# Fitting a minibinder to a phage-like protein

This site on a bacterial phage-like protein poses a mixed chemical problem: its helices present greasy side chains that favor burial, beside asparagines that need hydrogen-bond partners. A 91-residue minibinder must accommodate both. All structures and binding effects here are computed, not measured.

Target: MEISLNNKTYVMPKVKTRMLRKAIEINEHINFNNLKTKDLDGLVDFVVELYGNKFSRDDFYDGLDADKLIETLNNSINGIVGTMSNKLHEFPNN

Starting binder: SKEEEVKRQARQLLSLINDIRNQIDEAVKKGVLSKEDAEELKKELDKIRDEVLEQKGSKSSNVSIELISLSIKLFLIVSEFINLIEIEKKQ

Each mutant changes the parent, the best binder so far.

## Q9R and S71Y

Q: Is the Q9R, S71Y mutant a stronger binder than the parent?

A: No, it is predicted to be weaker. In the parent, Q9 in helix 1 hydrogen-bonds to target N74, while S71 in helix 3 bonds to N78 and touches I77. The mutant has no reliable pose, so its contacts are unknown.

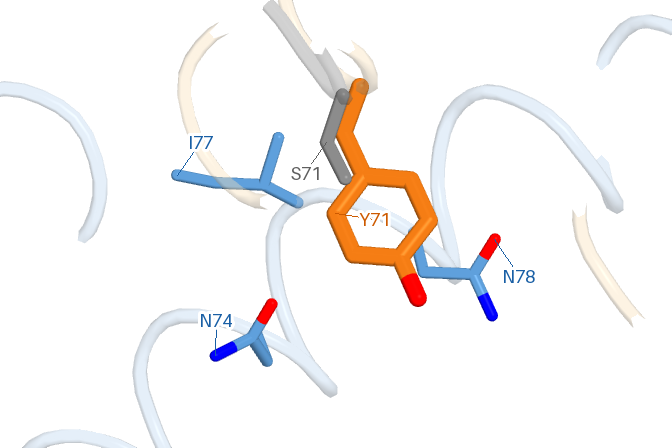
S71Y near target N74, I77 and N78, with the old side chain gray, the new orange and the target blue. In every panel, a dashed line is a polar contact in that particular model; a bond that most other predictions lack is treated as absent in the text.

## E5H, R8Q and S71Y

Q: If the binder carried E5H, R8Q and S71Y, would binding get stronger?

A: No, it is expected to weaken, again without a trustworthy pose. The parent's E5 lies against target E71, and R8 bonds to N75. Both mutants so far share S71Y, suggesting that tyrosine is too bulky there, though it is never tried alone.

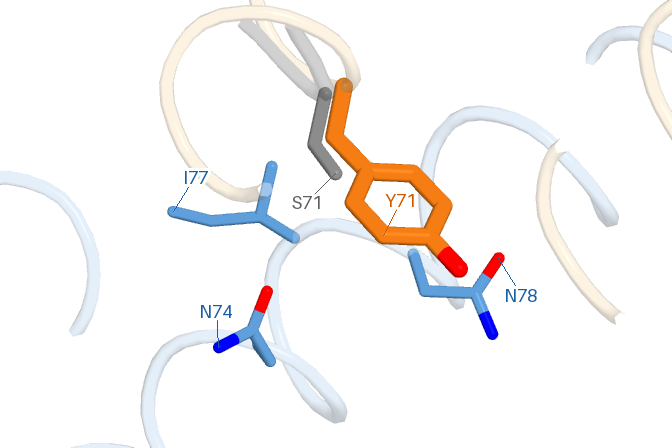
S71Y with target N74, I77 and N78.

## Q9L and S69A

Q: Do Q9L and S69A hurt binding?

A: No, predicted binding is essentially unchanged. L9 rests on target N74 without glutamine's hydrogen bond, and A69 touches target F32 as serine does. Neither polar group seems essential.

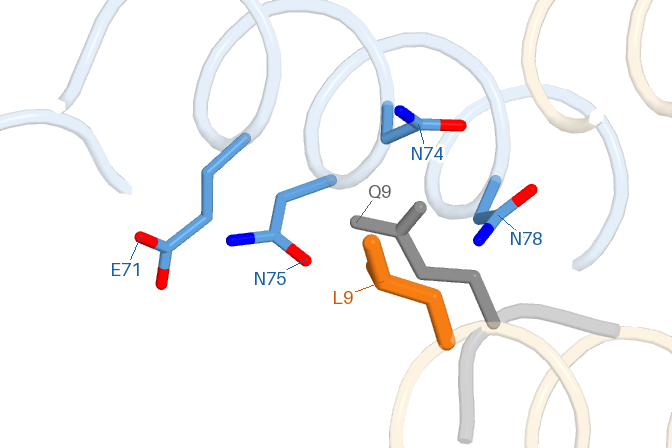
Q9L with target E71, N74, N75 and N78.

## E5V, K30R and I82W

Q: What is the predicted effect of E5V, K30R and I82W?

A: Neutral. V5 removes a like-charge pairing with target E71, R30 bonds to target F91's backbone as well as N93, and W82 extends to target K87 and F91. Losses elsewhere, including R8's bond to target N75, may offset this.

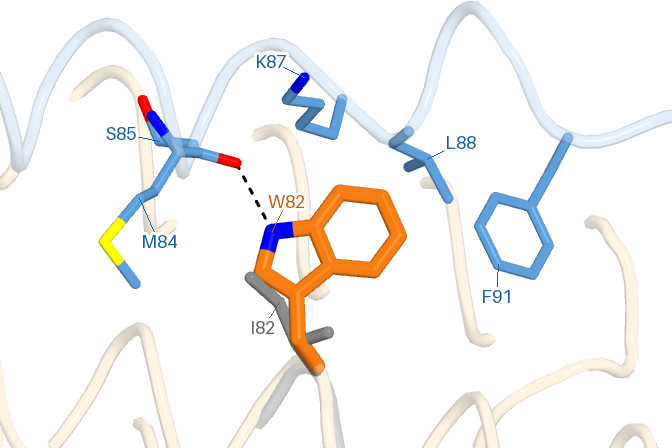
I82W with target M84, S85, K87, L88 and F91.

## F81V

Q: Would the binder bind better or worse after F81V?

A: Better, by prediction, so this becomes the parent. Valine keeps phenylalanine's contact with target L88, and the binder's I82 and E86 now reach target F91. The smaller side chain may let this end of helix 3 settle closer.

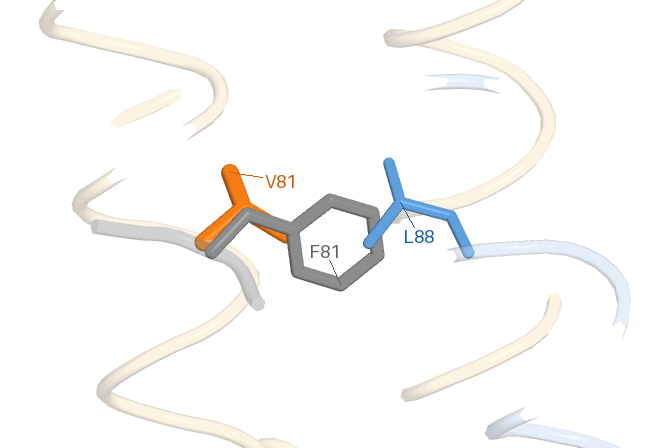
F81V beside target L88.

## K2H and I65V

Q: Does the K2H, I65V mutant bind more strongly than the parent?

A: No, the two are computed to be equivalent. Position 2 makes no lasting contact either way. V65 keeps isoleucine's contact with target F32 and adds L35 and I70, without evident benefit.

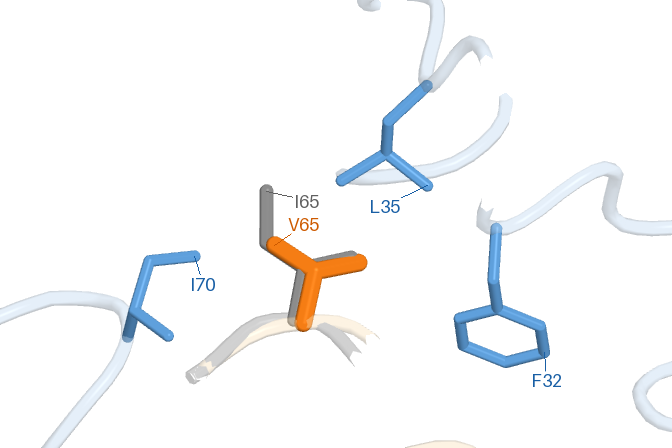
I65V with target F32, L35 and I70.

## E66R and I68L

Q: With E66R and I68L, would binding get stronger?

A: Yes, it is predicted to, and both changes are kept. E66 only grazes the target, whereas the longer R66 hydrogen-bonds to N33. L68 gives up target L43 and I70 but retains F32, L73 and N74. The new bond may help, though the changes are not tested separately.

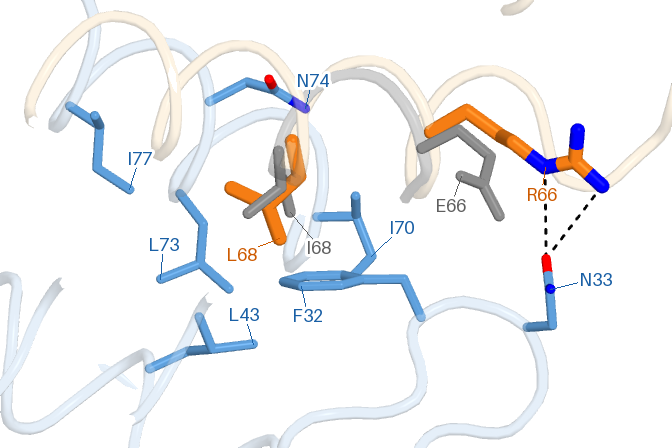
I68L and E66R with target F32, N33, L43, I70, L73 and N74.

## E5Y and L68Y

Q: Do E5Y and L68Y hurt binding?

A: Yes, they hurt predicted binding. Y5 gains a bond to target N74. Y68 adds target L43 and I77 but loses its backbone bond to N74, and both R8 and Q9 release target N75. The rings may displace this polar network.

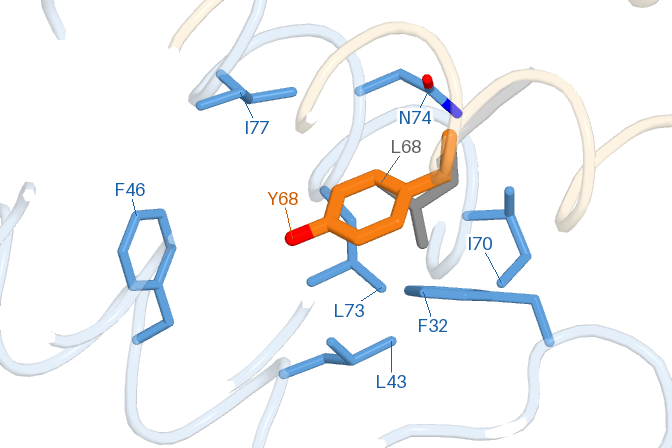
L68Y among target F32, L43, L73, N74 and I77.

## S64A, I72V and L76F

Q: What is the computed effect of S64A, I72V and L76F?

A: Negative, and the binder docks differently. Position 64 trades its backbone bond to target N74 for contact with I24. V72 leaves target I26 and I77 for L43 and N74, while F76 leaves A23, I24 and N27 for L40, L69, I70 and L73. Reshaping the hydrophobic face may spoil the original fit.

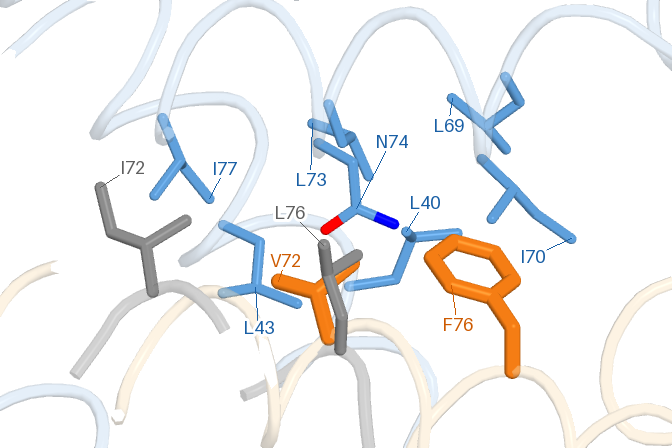
I72V and L76F near target L40, L43, L69, I70, L73 and N74, with the old binder overlaid on the new pose.

## F75M and I82R

Q: Would binding be better or worse after F75M and I82R?

A: Worse, the prediction suggests. F75 fills a hydrophobic target pocket, and M75 loses two of its residues, V15 and L50. R82 bonds to target M84's backbone but brings charge to a greasy patch. Either change could be responsible.

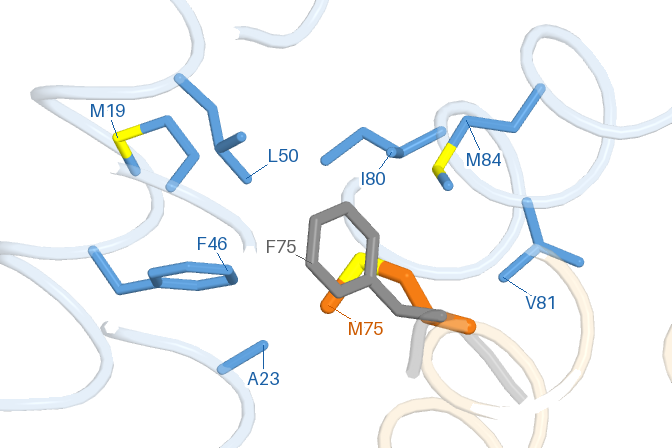
F75M among target A23, F46, L50, I80, V81 and M84.

## I65S and L76I

Q: Is the I65S, L76I mutant a stronger binder than the parent?

A: Yes, it is modelled as stronger and becomes the parent. S65 exchanges hydrophobic packing for a hydrogen bond to target F32's backbone. I76 retains target A23, I24 and N27 and adds L20. A polar group at the loop and a snugger branched side chain could both contribute.

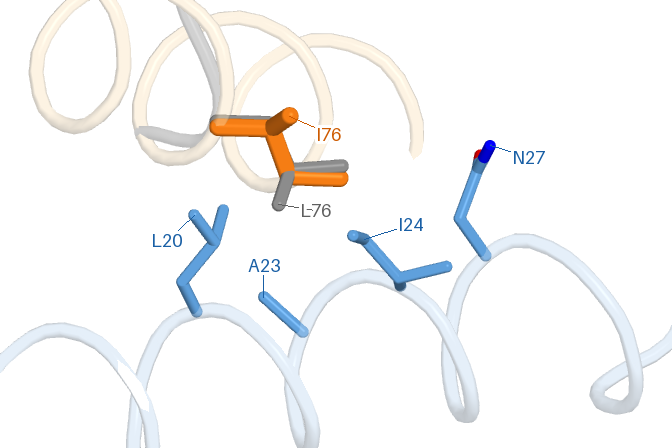
L76I with target L20, A23, I24 and N27.

## Q23E, A27K and K89A

Q: If the binder carried Q23E, A27K and K89A, would binding strengthen?

A: Yes, it is expected to, and all three carry forward. E23 preserves glutamine's bond to target H89, and A89 still touches target P92. Unlike alanine, K27 reaches the target, bonding to the backbone of L88, H89 and F91. Its amine suits those carbonyls, a plausible but unisolated source of the gain.

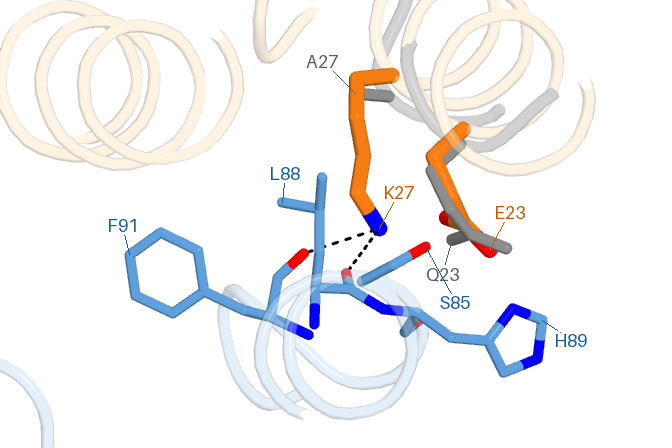
Q23E and A27K with target S85, L88, H89 and F91.

## Q12G and F75A

Q: Do Q12G and F75A hurt binding?

A: Yes, predicted binding falls sharply. G12 loses glutamine's bond to target N78, and A75 merely brushes target V81 and M84. The emptied pocket is a likely cause, though glycine may also loosen helix 1.

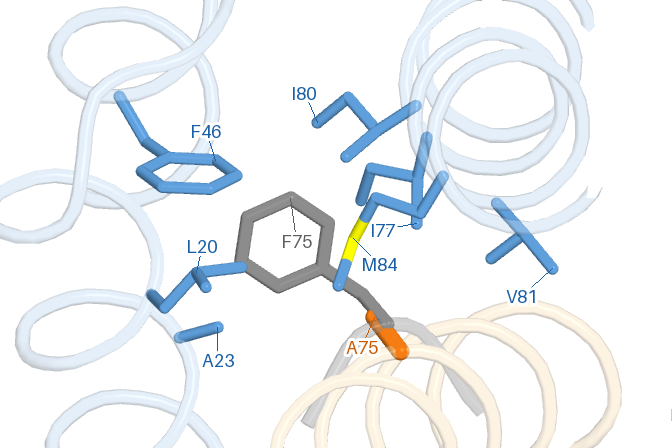
F75A among target A23, F46, I80, V81 and M84.

## S64P and I82M

Q: How do S64P and I82M affect predicted binding?

A: Neutral. P64 preserves the contact with target I70 and the backbone bond to N74, which needs no serine hydroxyl. M82 keeps target M84 but loses F91, apparently at little cost.

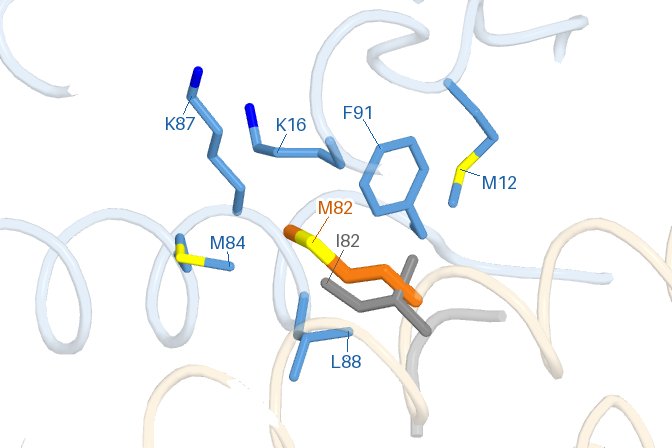
I82M near target M84, K87, L88 and F91.

## E5K, R66H and I72L

Q: Would the binder do better or worse with E5K, R66H and I72L?

A: Worse, as modelled. K5 turns repulsion from target E71 into a salt bridge, and H66 still bonds to N33. L72, however, swaps target F32 and I77 for N27 and F46, and R8 loses its bond to target N75. These shifts may outweigh the charge pairing.

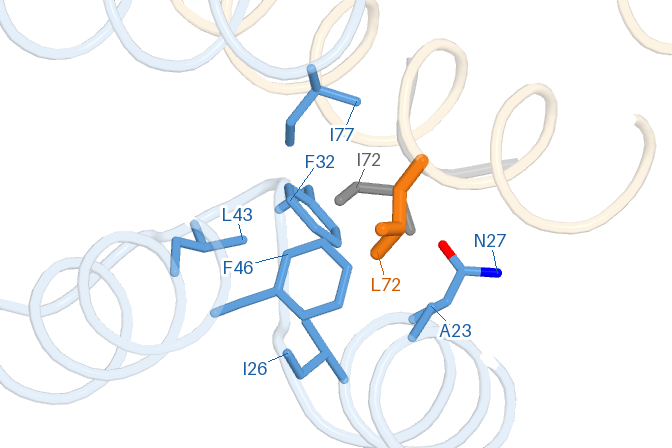
I72L among target A23, I26, N27, F32, F46 and I77.

## V32L and S69G

Q: Does the V32L, S69G mutant bind more strongly than the parent?

A: No, predicted binding is equivalent. In a binder loop, L32 adds target F91 to valine's contact with P92, while G69 almost loses serine's contact with target F32. The two may cancel.

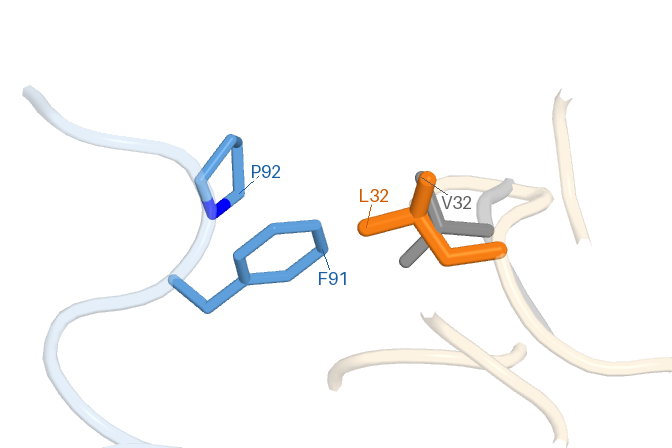
V32L with target F91 and P92.

## What this target wants

The best design carries Q23E, A27K, I65S, E66R, I68L, L76I, F81V and K89A. It has a confidently modelled interface and is predicted to bind far better than the start.

Final binder: SKEEEVKRQARQLLSLINDIRNEIDEKVKKGVLSKEDAEELKKELDKIRDEVLEQKGSKSSNVSSRLLSLSIKLFIIVSEVINLIEIEAKQ

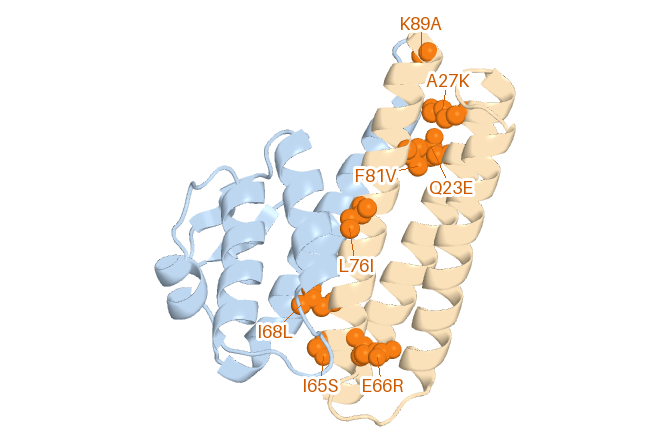
The final complex, with the target pale blue, the binder pale orange and changed side chains as orange spheres.

The predictions favor a hydrophobic helix 3, with F75 filling the pocket around target F46, I80, V81 and M84, flanked by aliphatic L68, I72 and I76. Against target L88, they prefer valine to phenylalanine at binder position 81.

Around this core they favor hydrogen bonding: S65 and R66 to the target's F32–N33 loop, R8, Q12 and S71 to its asparagines, E23 to its H89, and K27 to the nearby backbone.

They discourage shrinking F75, replacing I72, or putting aromatic rings at 68, 71 or 76, although each warning comes from combined changes. Added contacts alone do not ensure better predicted binding.